# Mutations in a minibinder against endoribonuclease YbeY

The target was endoribonuclease YbeY: MEPLVETVIEDGRWEELDLPALATRAAEATLAALDMPAEGFTLVVMGCDDARIAELNGAFRQKGKPTNVLSWPSEERASEEPGMAPEPPEPGDPEDPEPLGDVAIAFETCQREAAEQGKPVTDHVTHLLVHGVLHLLGYDHVEEADGDLMEATETRILAGLGVPDPY

The starting minibinder was: GLPKELQDFLDALEAELAVKIRKAAENHAPEEEYDQIILHALFQLFYQMKKLGIKDEDEIEEAEQVLKNILENLIAYYKKLYQ

Folding the sequences together gives this model.
Amino acid sequence: MEPLVETVIEDGRWEELDLPALATRAAEATLAALDMPAEGFTLVVMGCDDARIAELNGAFRQKGKPTNVLSWPSEERASEEPGMAPEPPEPGDPEDPEPLGDVAIAFETCQREAAEQGKPVTDHVTHLLVHGVLHLLGYDHVEEADGDLMEATETRILAGLGVPDPY
Amino acid sequence: GLPKELQDFLDALEAELAVKIRKAAENHAPEEEYDQIILHALFQLFYQMKKLGIKDEDEIEEAEQVLKNILENLIAYYKKLYQ
Repeated sequence: MEPLVETVIEDGRWEELDLPALATRAAEATLAALDMPAEGFTLVVMGCDDARIAELNGAFRQKGKPTNVLSWPSEERASEEPGMAPEPPEPGDPEDPEPLGDVAIAFETCQREAAEQGKPVTDHVTHLLVHGVLHLLGYDHVEEADGDLMEATETRILAGLGVPDPY
Repeated sequence: GLPKELQDFLDALEAELAVKIRKAAENHAPEEEYDQIILHALFQLFYQMKKLGIKDEDEIEEAEQVLKNILENLIAYYKKLYQ
């Protein structure tokens, strides 16, 4: 049986934050909020070290898009109608779970942003992980209506995790 | 030489990248889309090397150079083809 979240730690600071526990709680809460089964899915979260993060950060532009978390869905899942929630994927078997995709998260960027916003780094990381998982599930913020749906969904999930509304 | 499992992975990744890069070039995608393709390929290589327990610095450097060559060749070819 494959776990829901496989966590790859590139930097020991992610271990201090217990990234595997944060990522698992974020993913489980997200699936539960969307009435998805608790089993039959998998995703990868990589907690990047400075070398990997510097390369990833250097490639992104700050044009209103997030630069702290990267998400690569396994399939295009977005609804064709703006503001409509994506159709949830079907679960796979426990030995052959449905892959949702890959997430990379940047430690120094997350730490800097949490400090700038005056919030605990664990709250910020939890928000970004929920954001990343929703992106794997087909939520996005290209259209205003889609962004409104995504932010409302994030806020609801985070409230259940005890994380204040980030918006 | 790279271990066979890593060579097989890079071959499969090259086939996948060819499709993604051809589509990006056909659509005249902005550079940001190519950046995402490159970064995800690096993510996939790092993940695979961790799974395989690859720790030899010479093997890591060789695998990264192979991926760099794959990306450079595919991007140059398809951008020229669809310019």

Every structure and binding effect described here was predicted by computation, not measured.

## Valine in place of Tyr47

Swapping in valine for Tyr47 left the design a far stronger predicted binder. On the binder's second helix, the tyrosine had hydrogen-bonded to target Glu6 and rested against Glu6, Val8 and Val44. Valine touched target Met46 instead, while binder Phe43 gained contacts with target Leu56 and Val103, and binder Lys51 reached target Glu6. The smaller side chain may have let the helix seat better, outweighing the lost hydrogen bond. This mutant became the current lead.

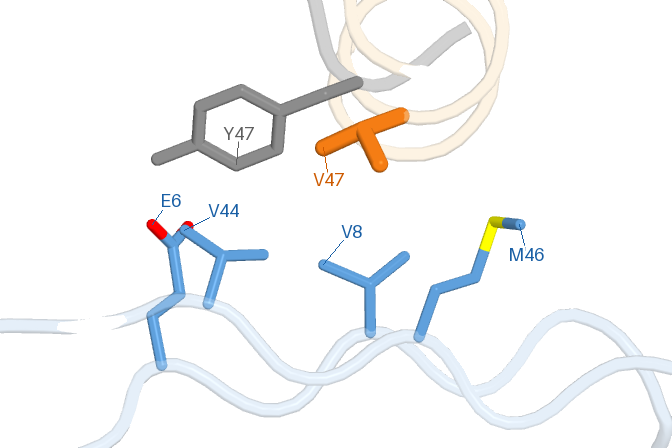
Valine (orange, new) in place of binder Tyr47 (gray, old), with target Glu6, Val8, Val44 and Met46 in blue. Each close-up shows one of several predicted models, with close polar atoms joined by dashes; the text goes by what most predictions agree on, which may be fewer bonds.

## Isoleucine in place of Asp35 and leucine in place of His40

For the mutant with isoleucine in place of Asp35 and leucine in place of His40, predicted binding fell far below the current lead. Asp35 had touched target Ala59, while His40 had lain against target Trp72 and hydrogen-bonded to target Asp102. The mutant could not be placed reliably on the target, so there were no new contacts to read, and this pair alone could not show which mutation was responsible. Neither was kept.

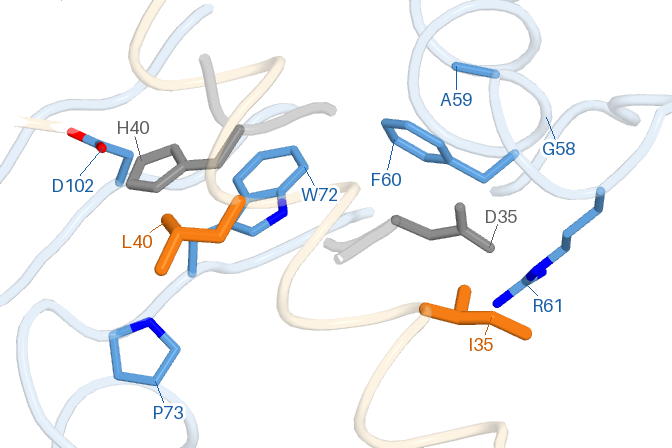
Isoleucine in place of Asp35 and leucine in place of His40, with target Ala59, Arg61, Trp72 and Asp102.

## Serine in place of Leu39

When serine was modeled in place of Leu39, the complex was stabilized. Leucine had leaned on target Leu56, whereas serine hydrogen-bonded to that residue's backbone and touched target Trp72. Binder Glu31 and Asp35 also formed salt bridges with target Arg61, although binder Gln36 lost its hydrogen bond to Trp72. A small hydroxyl-bearing side chain can approach a backbone closely, which probably suited this spot better than hydrophobic bulk. Serine joined Val47 in the current lead.

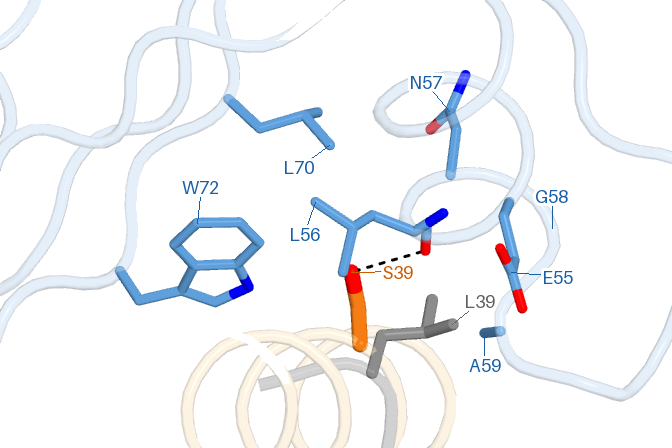
Serine in place of Leu39, with target Leu56, Asn57, Ala59 and Trp72.

## Valine in place of Phe43

With valine engineered in place of Phe43, the binder was predicted to be a looser partner. The phenyl ring had reached target Val44, Met46, Leu56, Trp72, Asp102, Val103 and Ala104. Valine retained only Met46, Leu56 and Trp72, and was presumably too short to fill this largely hydrophobic pocket. Phe43 stayed.

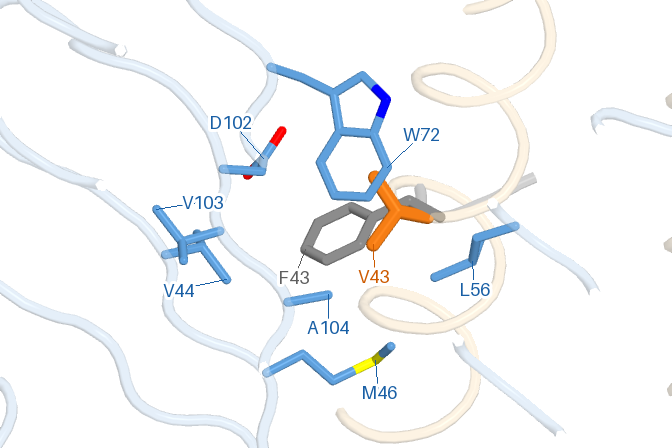
Valine in place of Phe43, with target Val44, Met46, Leu56, Trp72 and Asp102 through Ala104.

## Leucine in place of both Ser39 and Phe46

Putting leucine in place of both Ser39 and Phe46 made a far weaker predicted binder. Leu39 touched target Leu56, Gly58 and Ala59 but lacked serine's backbone hydrogen bond, and binder Asp35 lost its salt bridge to target Arg61. Phe46 had covered target Arg52, Glu55 and Leu56, of which Leu46 kept only Arg52. Leucine had already compared poorly with serine at position 39, and the reduced coverage at 46 may have added to the cost. The current lead stood.

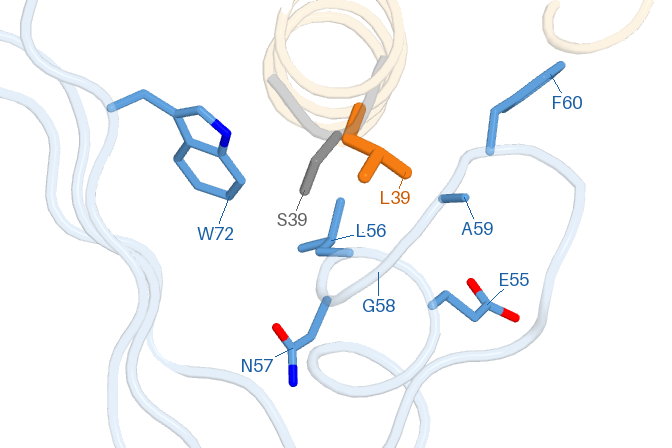
Leucine in place of Ser39, with target Leu56, Gly58, Ala59 and Trp72.

## Leucine in place of Ser39 and asparagine in place of Phe46

Binding was computed for the mutant with leucine in place of Ser39 and asparagine in place of Phe46, and the result was a large loss relative to the current lead. Leu39 met target Leu56, Asn57 and Trp72, again without the backbone hydrogen bond. Asn46 hydrogen-bonded to target Arg52 but gave up the ring's packing along the target helix. The new polar contact apparently could not repay the combined losses, and both mutations were dropped.

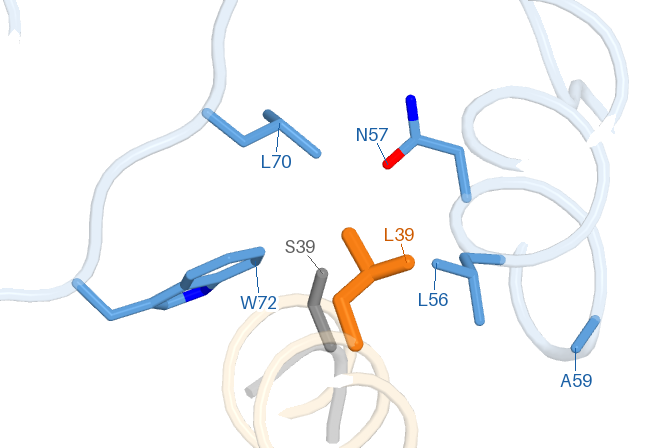
Leucine in place of Ser39, with target Leu56, Asn57, Leu70 and Trp72.

## Arginine in place of His40

When arginine was modeled in place of His40, the stability of the complex was essentially unaffected. Arginine preserved the contact with target Trp72, replaced the hydrogen bond to target Asp102 with a salt bridge, and added a hydrogen bond to target Ser74. Elsewhere, binder Lys50 lost its bond to the backbone of target Ile9. Histidine and arginine both offer a flat group that can donate hydrogen bonds, which may explain the tie. The current lead kept histidine.

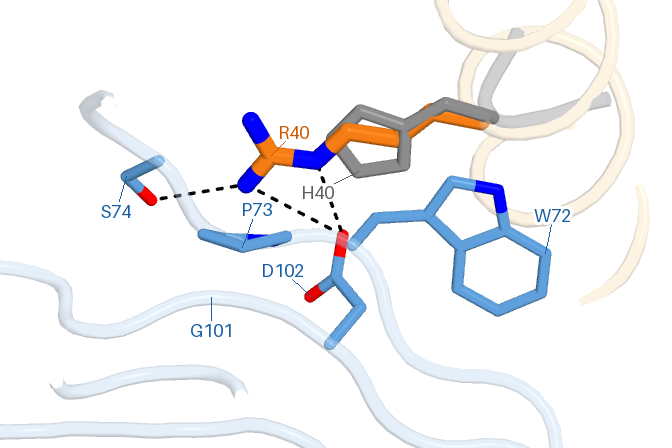
Arginine in place of His40, with target Trp72, Ser74 and Asp102.

## Methionine in place of Gln36

Built with methionine in place of Gln36, the binder was expected to hold the target about as tightly as before. Both side chains lay against target Trp72, but only glutamine hydrogen-bonded to the backbone of target Ser71. That bond seemed to be worth little on balance, as often happens where water can supply an alternative partner. Gln36 was retained.

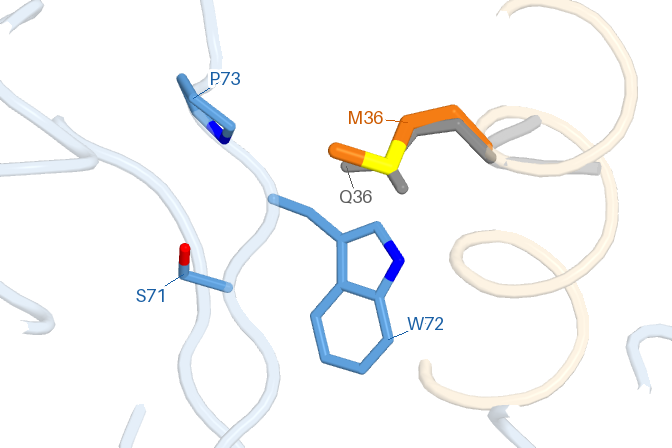
Methionine in place of Gln36, with target Ser71, Trp72 and Pro73.

## Phenylalanine in place of Leu42

Swapping in phenylalanine for Leu42 gave a roughly equal predicted binder. Either residue rested on target Phe60. Around them, contacts were traded: binder Phe46 gained Phe60 but lost target Glu55, and binder Ile38 lost Phe60. The larger ring appeared to redistribute the packing without improving it, and Leu42 remained.

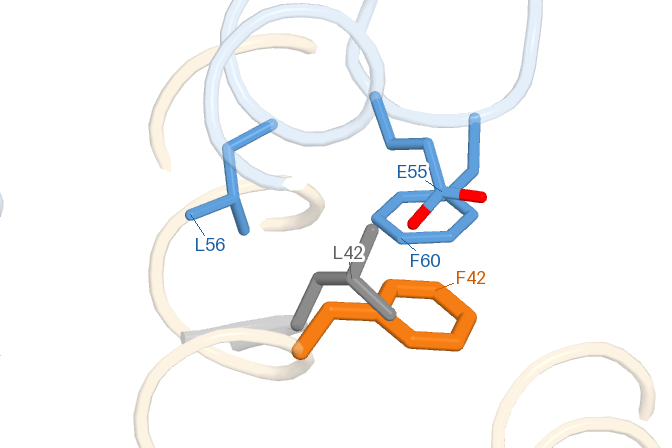
Phenylalanine in place of Leu42, with target Glu55, Leu56 and Phe60.

## Methionine in place of Phe43 and glutamate in place of Phe46

For the mutant with methionine in place of Phe43 and glutamate in place of Phe46, the computed result was a large loss of binding. Met43 kept much of the ring's pocket but missed target Val44 and Val103. Glu46 formed a salt bridge with target Arg52, yet lost target Leu56 and brought its negative charge near target Glu10 and Glu55. Poorer packing and charge repulsion could both have contributed, and their shares could not be separated. Neither mutation was carried forward.

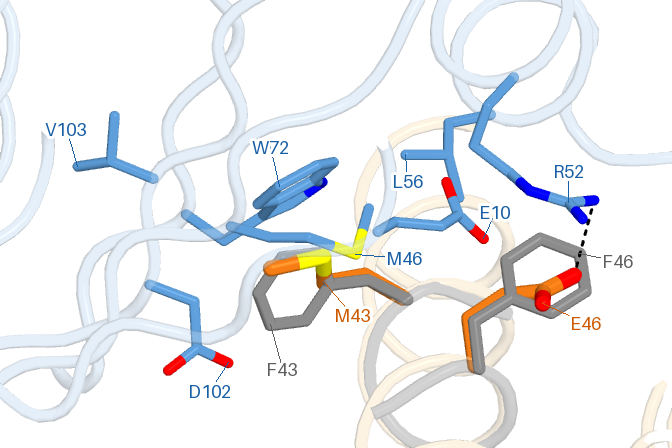
Methionine in place of Phe43 and glutamate in place of Phe46, with target Glu10, Met46, Arg52, Leu56 and Val103.

## Lysine in place of Ile38

Modeling lysine in place of Ile38 left the complex about as stable as before. Isoleucine had touched target Ala59, Phe60 and Arg61. Lysine gave up that packing and placed its positive charge near that of Arg61. Both changes looked unfavorable, so the contacts did not explain the tie. The current lead kept Ile38.

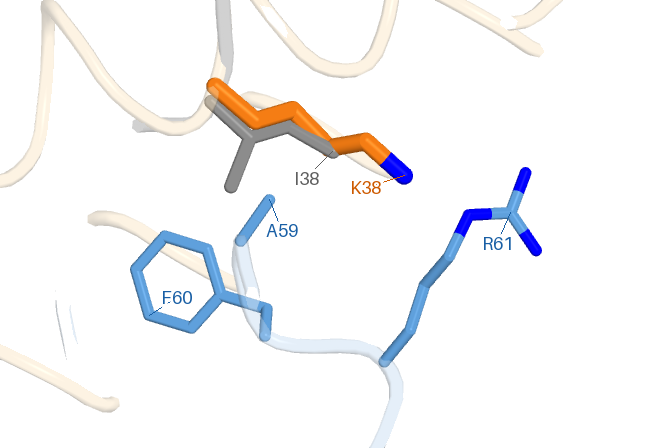
Lysine in place of Ile38, with target Ala59, Phe60 and Arg61.

## Arginine in place of Asp35

With arginine engineered in place of Asp35, the binder was predicted to be an essentially unchanged partner. Reversing the charge removed the salt bridge to target Arg61, but the longer side chain hydrogen-bonded to both the backbone and side chain of target Asn57. One set of polar contacts plausibly made up for the other. Asp35 stayed.

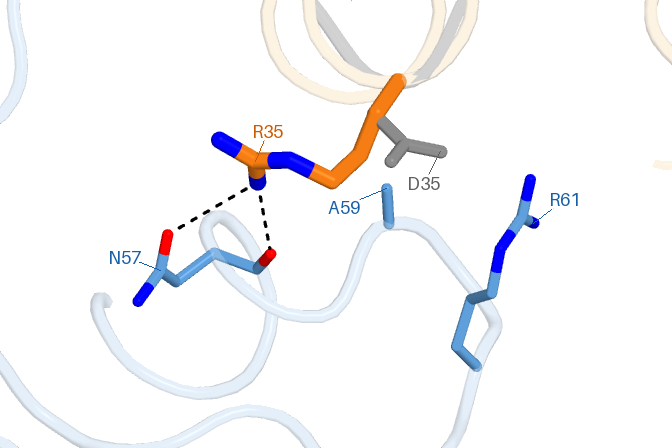
Arginine in place of Asp35, with target Asn57, Ala59 and Arg61.

## Leucine in place of His40 and valine in place of Phe43

Swapping in leucine for His40 and valine for Phe43 left a far weaker predicted binder. No dependable bound arrangement emerged, so the new contacts were unknown. Val43 alone had caused a milder loss against the same current lead, which suggested that Leu40 added to the damage. Unlike histidine or arginine, leucine could offer no polar partner to target Asp102, a possible reason. The pair was discarded.

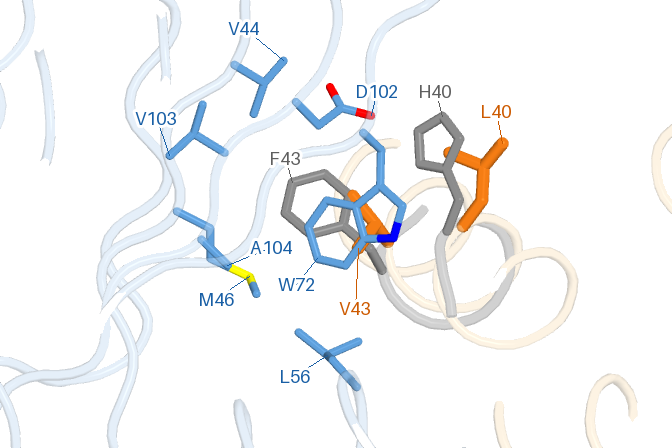
Leucine in place of His40 and valine in place of Phe43, with target Met46, Leu56, Trp72 and Asp102.

## Arginine in place of Lys51 and methionine in place of Leu67

Binding was examined with arginine in place of Lys51 and methionine in place of Leu67, and the prediction was near parity with the current lead. Arg51 maintained lysine's salt bridge to target Glu6. On the binder's third helix, Met67 only grazed target Phe60, where leucine had made fuller contact. Each mutation preserved the general chemistry of its position, perhaps explaining the tie, and neither was adopted.

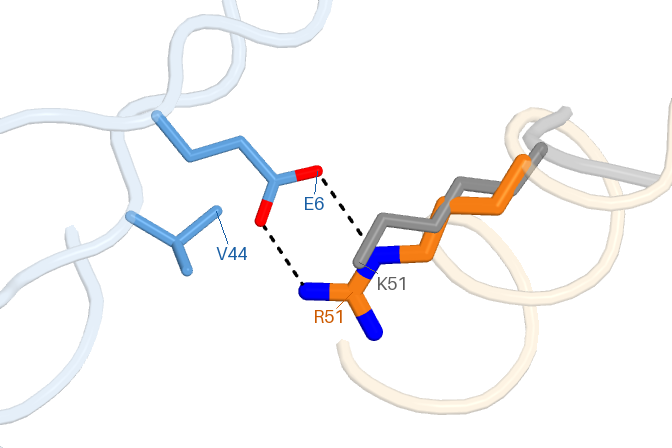
Arginine in place of Lys51, with target Glu6 and Val44.

## Isoleucine in place of Ser39

When isoleucine was modeled in place of Ser39, the complex was greatly destabilized. Isoleucine touched target Leu56, Asn57, Ala59 and Trp72 but could not make serine's hydrogen bond to the Leu56 backbone, and binder Ile38 lost contact with target Arg61. As with leucine, a bulky nonpolar group probably fitted poorly against the target backbone, however many neighbors it touched. Ser39 was kept.

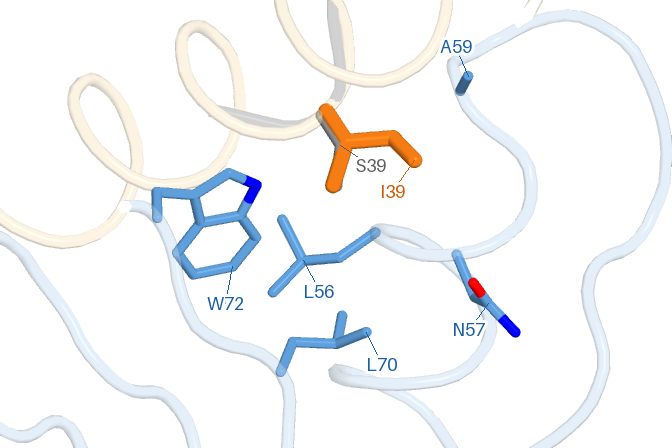
Isoleucine in place of Ser39, with target Leu56, Asn57, Ala59 and Trp72.

## Serine in place of Asp35

Given serine in place of Asp35, the binder was expected to be about as tight a partner as the current lead. The salt bridge with target Arg61 became a hydrogen bond to the same residue. Together with the arginine mutant, this suggested that position 35 accepted varied polar side chains and did not need a negative charge. The current lead was unchanged.

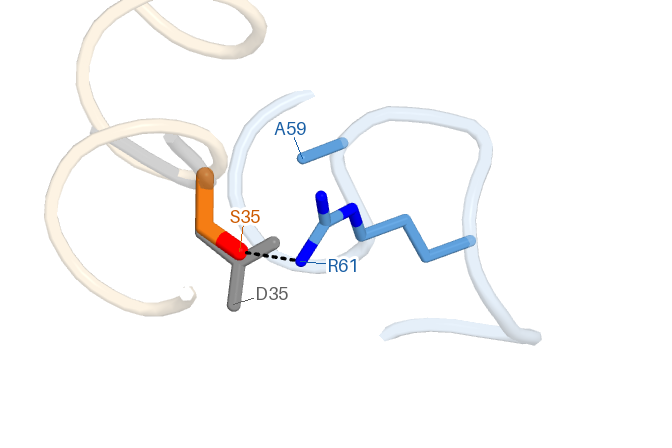
Serine in place of Asp35, with target Ala59 and Arg61.

## Arginine in place of Gln36 and tyrosine in place of Phe46

Introducing arginine in place of Gln36 and tyrosine in place of Phe46 gave a predicted binder of much the same strength. Arg36 lost the hydrogen bond to the backbone of target Ser71 and merely brushed target Trp72 and Pro73. Tyr46 stayed against target Arg52 and Leu56 and hydrogen-bonded to target Glu55. Retaining an aromatic ring may have preserved the useful packing, though offsetting effects of the two mutations could not be excluded. Neither was kept.

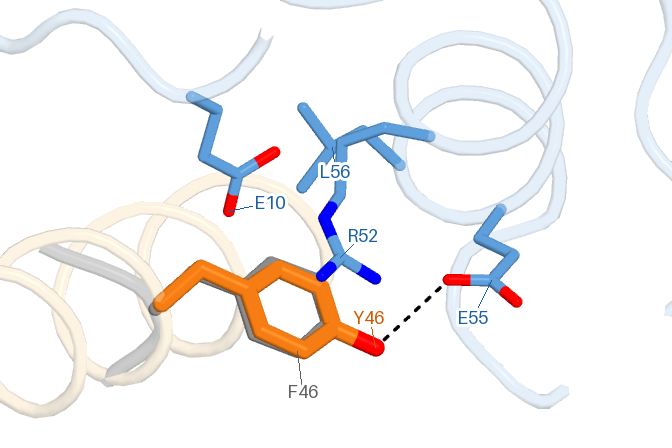
Tyrosine in place of Phe46, with target Glu10, Arg52, Glu55 and Leu56.

## Valine in place of Lys50 and lysine in place of Glu64

For the mutant with valine in place of Lys50 and lysine in place of Glu64, computed binding showed a gain over the current lead. Val50 lost lysine's hydrogen bond to the backbone of target Ile9, but kept target Val8 and added target Glu10. On the third helix, Glu64 had sat near the like charge of target Glu55, whereas Lys64 formed a salt bridge with it and touched target Phe60. Turning repulsion into attraction was a plausible explanation, but neither mutation was tested alone. Both were carried forward.

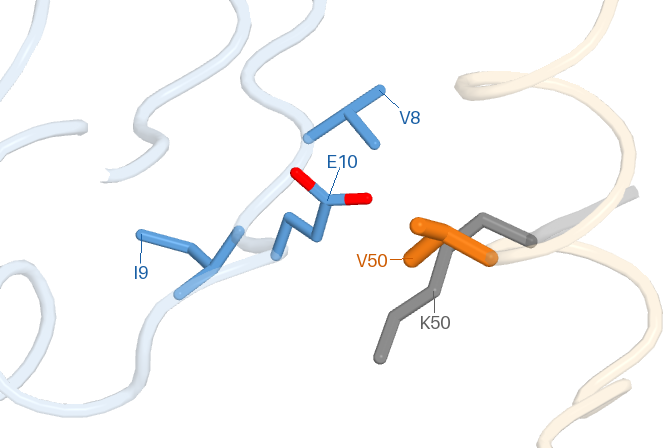
Valine in place of Lys50, with target Val8, Ile9 and Glu10.

## The final design and what the predictions favored

The best design carried serine in place of Leu39, valine in place of both Tyr47 and Lys50, and lysine in place of Glu64. It was predicted to bind far better than the start, with a confidently modeled interface.

Its sequence was: GLPKELQDFLDALEAELAVKIRKAAENHAPEEEYDQIISHALFQLFVQMVKLGIKDEDEIEEAKQVLKNILENLIAYYKKLYQ

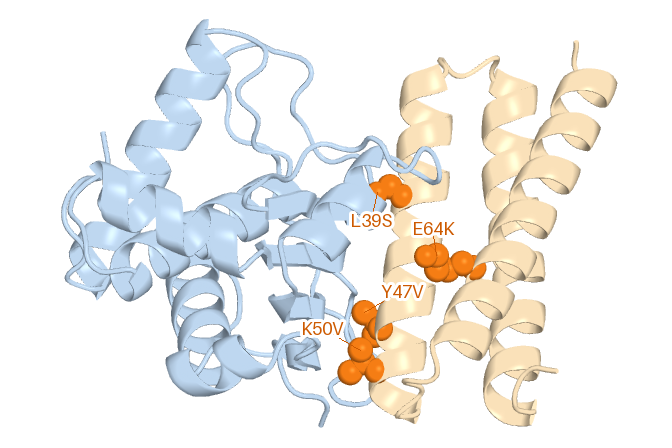
The whole final complex, with the target in pale blue, the binder in pale orange and the side chains that differ from the start as orange spheres.

The predictions favored a binder whose second helix matched side-chain size to each part of the target. Position 43 did best with a large hydrophobic ring in the pocket around target Val44, Met46, Trp72 and Val103. Position 47 preferred compact valine to tyrosine, and position 39 preferred a small serine that could hydrogen-bond to the backbone of target Leu56. At position 40, either histidine or arginine could lie against target Trp72 while pairing with target Asp102.

Less direct evidence, from paired mutations, favored an aromatic ring at binder position 46 against target Arg52 and Leu56, and Val50 together with a positive Lys64 facing target Glu55. Binder positions 35, 36, 38 and 42 tolerated the single mutations tried, as 51 and 67 did a conservative pair.

For predicted binding, the things to avoid were bulky hydrophobic residues at binder position 39, tyrosine at 47 and a short side chain at 43, and probably also a nonpolar residue at 40 or loss of the ring at 46.